Substitutions in a minibinder against a Terrabacteria conserved domain protein

The target is a conserved domain protein from the Terrabacteria group.

Target sequence: MMWVIRAGQNSGFYDKYLRTSRVYIPWDGYKFDLSSIKERADFRAVVEKEKKMDNRTSVSNWAGQLFTFTQEIQTGDYVLIPSKGSRNYCLAKITGAYSFDEKEPDKLYHSRPIEILLKDIPRDIFSQSVIYSLGAFRTIFRAKHEDEIMNTIKKWKEAHR

Starting binder sequence: GLSKIERLFIAYAKNPDDFELLMETAEELYKRAGYDPEELKEYSEEEIREDVEDIVEEFLESQ

In silico complex, binder last:
Amino acid sequence: MMWVIRAGQNSGFYDKYLRTSRVYIPWDGYKFDLSSIKERADFRAVVEKEKKMDNRTSVSNWAGQLFTFTQEIQTGDYVLIPSKGSRNYCLAKITGAYSFDEKEPDKLYHSRPIEILLKDIPRDIFSQSVIYSLGAFRTIFRAKHEDEIMNTIKKWKEAHR
Amino acid sequence: GLSKIERLFIAYAKNPDDFELLMETAEELYKRAGYDPEELKEYSEEEIREDVEDIVEEFLESQ
């Protein structure tokens, strides 16, 4: 399974994710442990408590992303982390469970450990369809075209070794 | 020539307050990305606008 996790607005936390070998939920708020919440539907109440209540559809989307990060992503899954400024990606593997740390700097209380597999993967090696799918309207989501993405990365890596 | 999505990016950049143009651009983007445009119903206008503007900015910078 492959996921995309953006490193905040304009990839502002990208260097932190790589330095700490962790991916985070990059949003402010949710300063409590989410691990006991097991159902996608129960995350709606979490979002409503933390966000303004002006769009039920947005609540569902945010709730789904929290559920994905905490419950749906599994150890061994792949993650692509975009770097907007460098127009490239980092490929990593999830190595452990979700954890909460209220003392984490930058209000990044929610994280999962990763193993960085490959850095500086150029955006321009991917097809237009893949590029658009990696820019989807979410922070935390399942990647489309996983097999194509992995094959493209493999070919690029072999051509540059 | 320019593809439909590229024409939409240019048109959106010229008139970013046009809601119908925003949604047409987002729908075409989703379709070309391999997603179902019906999924856009899960987002607010502000969320859609933020991501469309990011992609349009990248496109214009590449011209």

Every structure and binding outcome described here is computed rather than measured.

Step 1 makes A26G, A33G and Y43F in the binder. Basically, the trio pushes predicted binding sharply upward. In helix 2, Gly26 now grazes target Phe137, while Gly33 gives up alanine's packing against target Tyr132 and Ser133. Loop residue Phe43 keeps tyrosine's contacts with target Asn61, Phe137 and Arg138. Binder Tyr30 and Glu42 newly engage target Arg138, and binder Ile48 reaches Phe137. Trimming side chains may let the binder settle differently, though no single substitution can be credited. This variant becomes the incumbent.

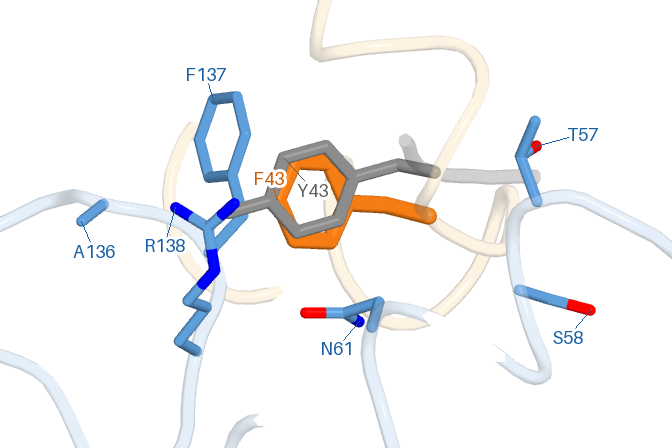
Y43F, with the old side chain gray, the new one orange and target residues including Asn61, Phe137 and Arg138 blue. Here and below, any dashes link polar atoms that lie close in one sampled model; a bond that most other predictions lack is treated as absent in the text.

Step 2 tries F9M. Once it is introduced, the modelled interaction weakens greatly. Phe9, in binder helix 1, only brushes target Tyr132, yet methionine leaves no reliably placed complex. So faint a contact hardly explains the loss; the ring may support the binder's own fold. Phe9 stays.

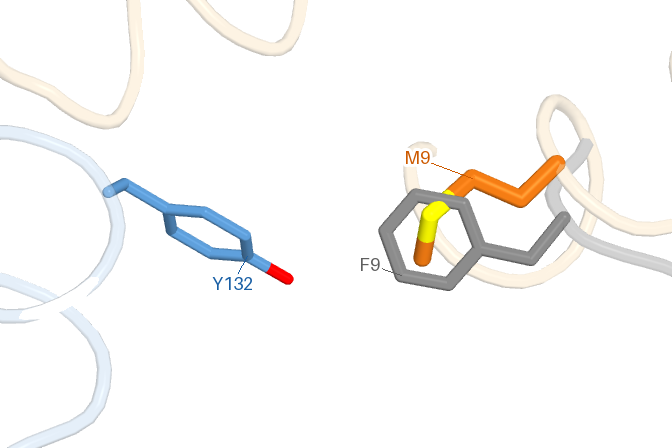
F9M beside target Tyr132.

Step 3, E57Y: a worse binder in the prediction. Glu57, in binder helix 4, forms a salt bridge with target Arg87, whereas tyrosine finds no lasting partner. Neutralizing an acid that faces a positive charge is the likely cost, and the substitution is dropped.

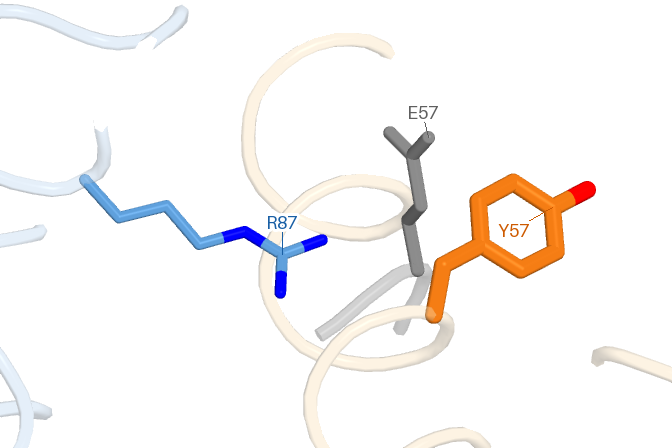
E57Y beside target Arg87.

Step 4 pairs E42Q with D54A. After these, the binder is expected to show a large loss in affinity relative to the incumbent. In helix 3, Gln42 rests against target Thr57 and Asn61 but lacks glutamate's salt bridge to Arg138. In helix 4, Ala54 loses both packing and charge pairing with target Lys84. Either missing charge could be responsible, and neither substitution is kept.

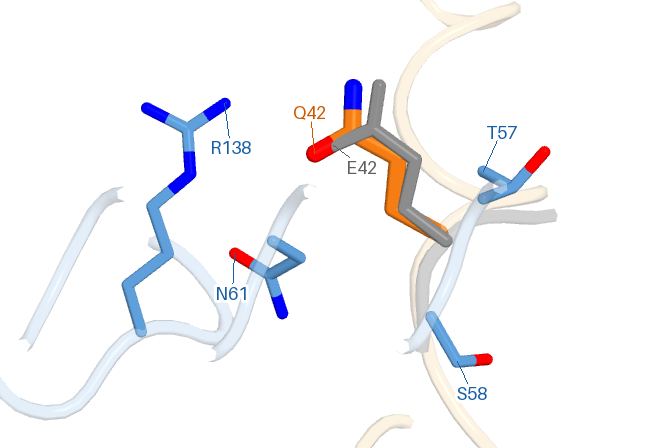
E42Q among target Thr57, Ser58, Asn61 and Arg138.

Step 5 is D51N. If it is introduced, binding is predicted to improve greatly. Asp51, in binder helix 4, has salt bridges to target Arg6 and Lys84 and a hydrogen bond to the Phe137 backbone; asparagine retains only the packing against Phe137. Binder Tyr30 now bonds to that backbone, releasing its bonds to target Ala136 and Arg138. The contacts alone do not explain the gain. Perhaps a neutral amide is cheaper to shield from water beside an aromatic ring. Asn51 joins the incumbent.

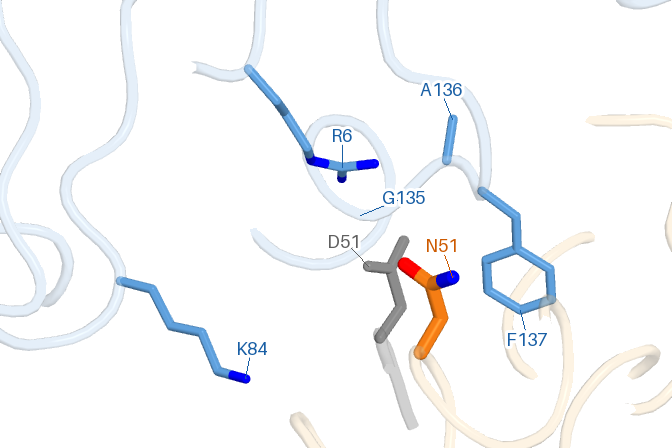
D51N with target Arg6, Lys84 and Phe137.

Step 6 combines F9M, L29K and K41E. Together they push computed binding steeply downward, leaving no dependable pose. In the incumbent, Leu29 of helix 2 lies against target Tyr132, and Lys41 of helix 3 bonds through its backbone to target Thr57. A charge at binder position 29 may spoil that packing, but F9M was already damaging alone and could suffice. All are discarded.

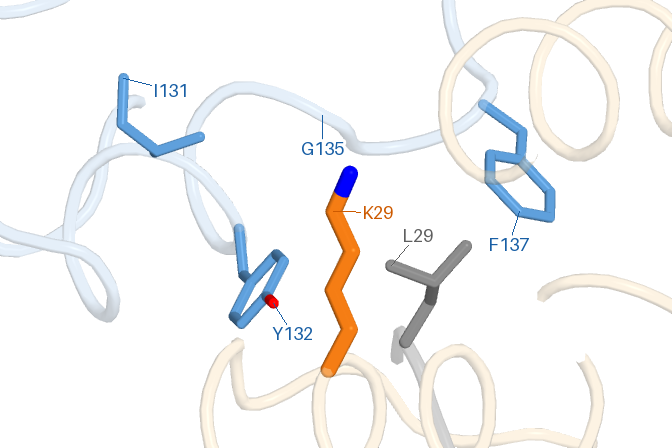
L29K, overlaid on the incumbent's pose, near target Tyr132 and Phe137.

Step 7 brings E42H, F43W and D54W. Once they are in, the predicted interaction weakens severely, and the binder's placement becomes uncertain. The acids that paired with target Arg138 and Lys84 are gone, and a larger ring must fit where binder Phe43 met target Phe137 and Arg138. Lost charge and crowding are both plausible causes. The incumbent stands.

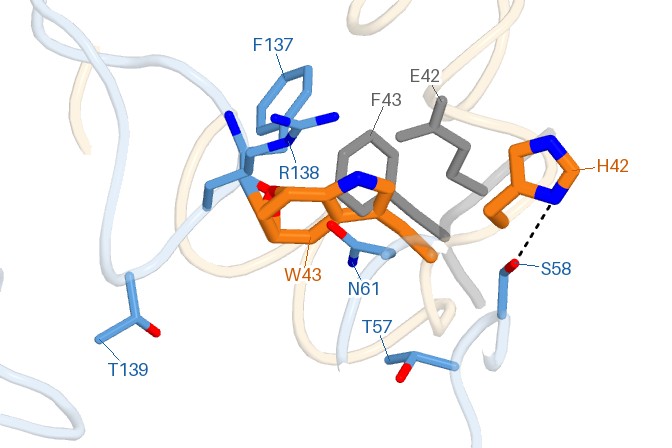
F43W and E42H with target Asn61, Phe137 and Arg138.

Step 8, Y35G with E39D and E58A: a much worse binder by prediction, with no settled pose. Glycine removes the loop side chain that bonded to the backbone of target Ser133 and lay against Ala136 and Lys144. Aspartate shortens the helix 3 acid paired with target Arg138, and alanine removes helix 4 salt bridges to target Arg87 and Arg123. Their effects cannot be separated, and none is retained.

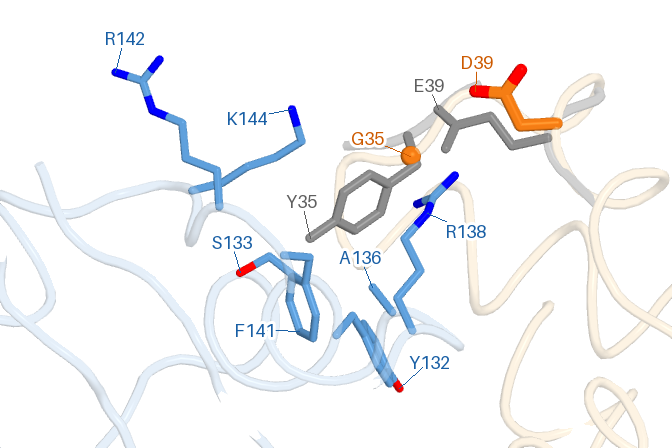
Y35G and E39D, overlaid on the incumbent's pose, near target Ser133, Arg138 and Lys144.

Step 9 makes F9V and F43I. Afterward, the binder shows a loss in modelled affinity relative to the incumbent. Its Ile43 still meets target Phe137 but no longer Arg138, and its Val9, Ile5 and Ile55 lose touch with target Tyr132. A flat ring may lie along arginine better than a branched chain does, although the change in helix 1 could matter as much. Both phenylalanines stay.

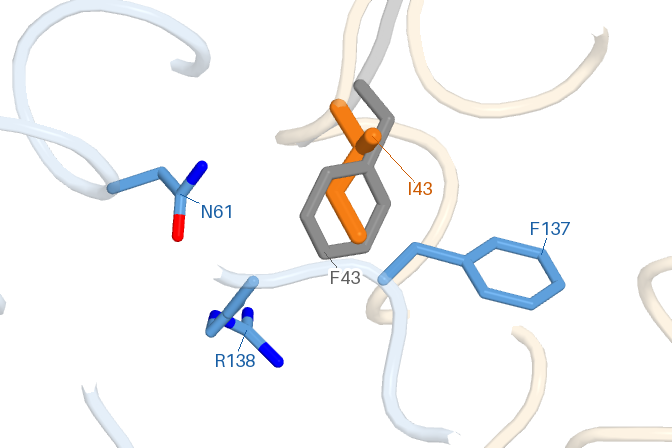
F43I with target Asn61, Phe137 and Arg138.

Step 10 pairs E42Q with I55P. If both are introduced, binding is expected to improve. Binder Gln42 preserves the contacts with target Thr57, Ser58 and Asn61, and holds Arg138 by a hydrogen bond in place of a salt bridge. Pro55, in binder helix 4, loses isoleucine's packing against target Tyr132, and proline usually strains a helix, so the gain has no clear explanation. Tolerance of E42Q here points toward D54A as the trouble in step 4, though the background differs. Both substitutions enter the incumbent.

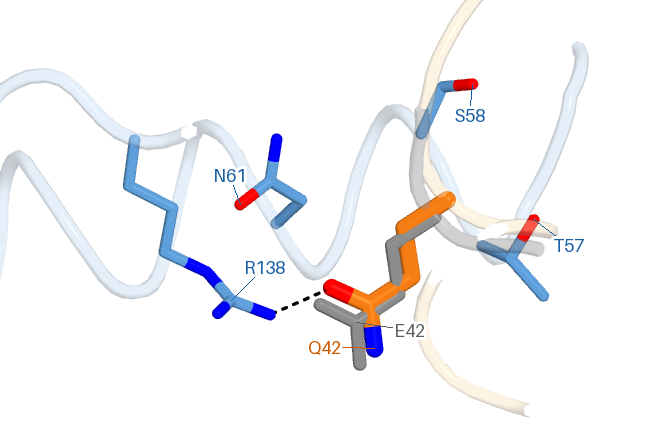
E42Q with target Thr57, Ser58, Asn61 and Arg138.

Step 11 tries E39M. Basically, it pushes predicted binding far downward. Binder Glu39 forms a salt bridge with target Arg138, which methionine merely skims. The backbone bonds from binder Lys41 and Gln42 to target Thr57 and Ser58 also disappear, suggesting that the charge pair helps position helix 3. Glu39 stays.

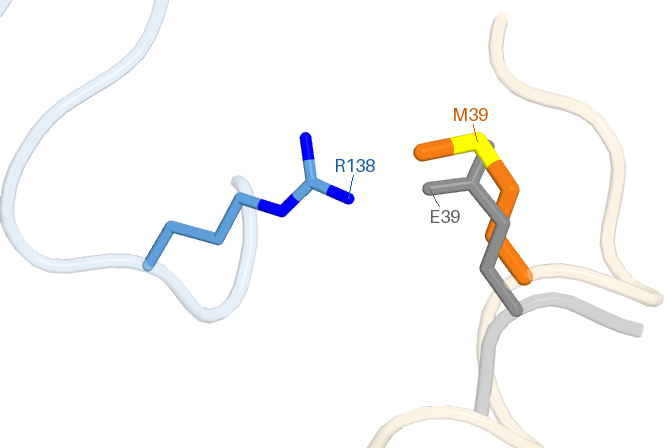
E39M beside target Arg138.

Step 12 combines L29N, F43Y and E58L. Once they are introduced, the computed interaction weakens drastically, and no trustworthy pose emerges. Asparagine puts a polar group where leucine met target Tyr132, tyrosine restores a hydroxyl near target Phe137 and Arg138, and binder Leu58 cannot form a salt bridge with target Arg123. Any of these could contribute. The incumbent is unchanged.

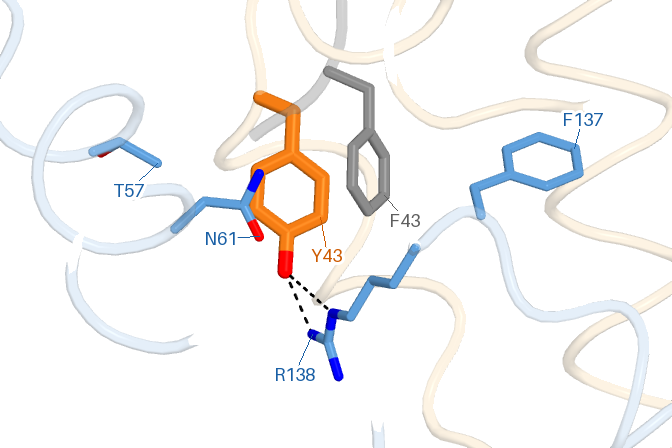
F43Y with target Thr57, Asn61, Phe137 and Arg138.

Step 13, R32E with G33A and F43Y: a far worse binder as modelled, with its docking unresolved. R32E reverses the charge of a helix 2 residue lying against target Tyr132, removing a possible attraction between cation and ring. The other two undo part of step 1, which fits a preference for the smaller residues without proving it. None carries forward.

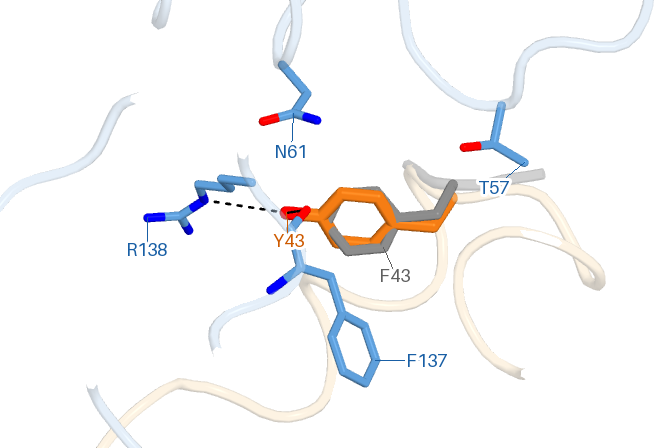
F43Y near target Asn61, Phe137 and Arg138.

Step 14 makes L29D, L40F and Q42E. After these, predicted affinity falls far below the incumbent's, and the complex has no convincing arrangement. Aspartate would bury a charge against target Tyr132, and phenylalanine may crowd the spot where binder Leu40, in helix 3, meets target Phe137. Binder Glu42 was accommodated in earlier incumbents, so it seems the least likely cause. The set is dropped.

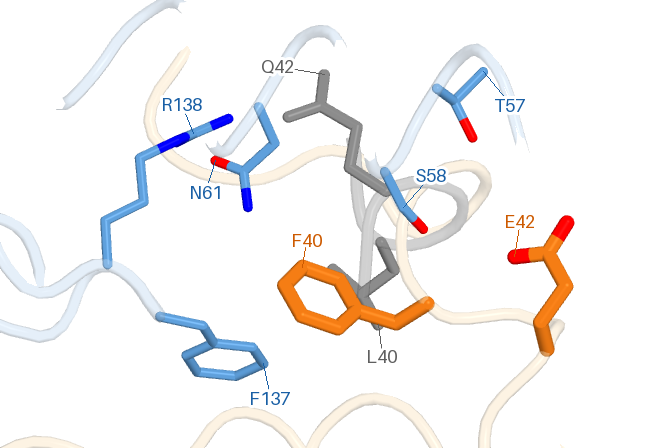
Q42E and L40F, overlaid on the incumbent's pose, near target Asn61, Phe137 and Arg138.

Step 15 brings E39L, F43Y and E61S. If they are introduced, binding is predicted to weaken greatly. Binder Tyr43 keeps the same packing partners, but Leu39 loses the salt bridge to target Arg138, and Ser61, in binder helix 4, loses the one to target Arg87. Binder Gln42 also loses its hydrogen bond to Arg138. Given step 11, removing Glu39 could be enough. The incumbent holds.

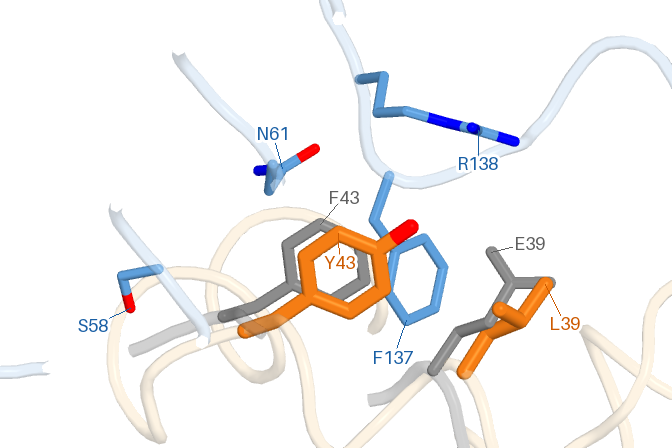
F43Y and E39L with target Ser58, Asn61, Phe137 and Arg138.

Step 16 tries Y30D. It pushes modelled binding sharply downward, and the binder can no longer be placed with confidence. Tyr30, in binder helix 2, nestles against target Ala136 and Phe137 while hydrogen bonding to the Phe137 backbone and to Arg138. Aspartate probably lacks both the reach and the surface for this role. Tyr30 stays.

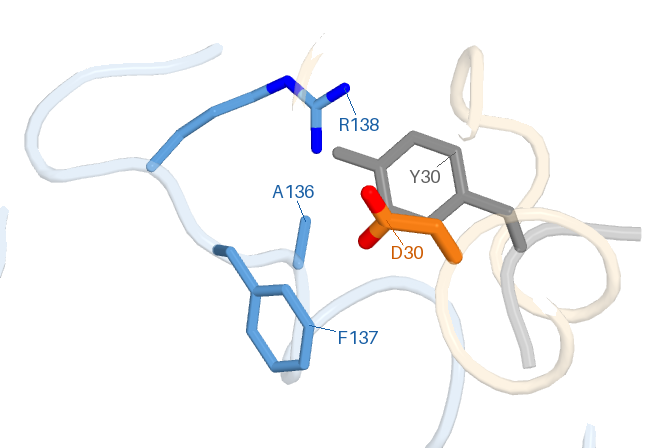
Y30D with target Ala136, Phe137 and Arg138.

The best design is the incumbent from step 10, carrying A26G, A33G, E42Q, Y43F, D51N and I55P. It has a confidently modelled interface and is predicted to bind far better than the start.

Final binder sequence: GLSKIERLFIAYAKNPDDFELLMETGEELYKRGGYDPEELKQFSEEEIRENVEDPVEEFLESQ

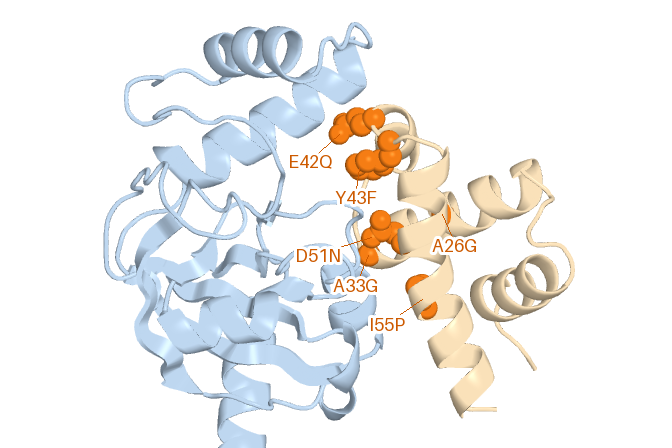
The final complex, with the target pale blue, the binder pale orange and side chains that differ from the start as orange spheres.

The predictions favor a binder that surrounds target Phe137 and Arg138. Single substitutions give the clearest evidence: the binder does better with tyrosine at 30 for packing and hydrogen bonding, glutamate at 39 for charge pairing, and neutral asparagine rather than aspartate at 51. They also support keeping binder Phe9 and Glu57.

Combined substitutions suggest, less firmly, glycines at binder positions 26 and 33, Leu40 and Phe43 against target Phe137, Leu29 and Arg32 against target Tyr132, Tyr35 beside target Ser133, and Gln42 beside target Asn61. Acids at binder positions 54, 58 and 61 complement target Lys84, Arg87 and Arg123. The predictions argue against stripping those acids, making position 29 polar, or adding bulk at 40 and 43.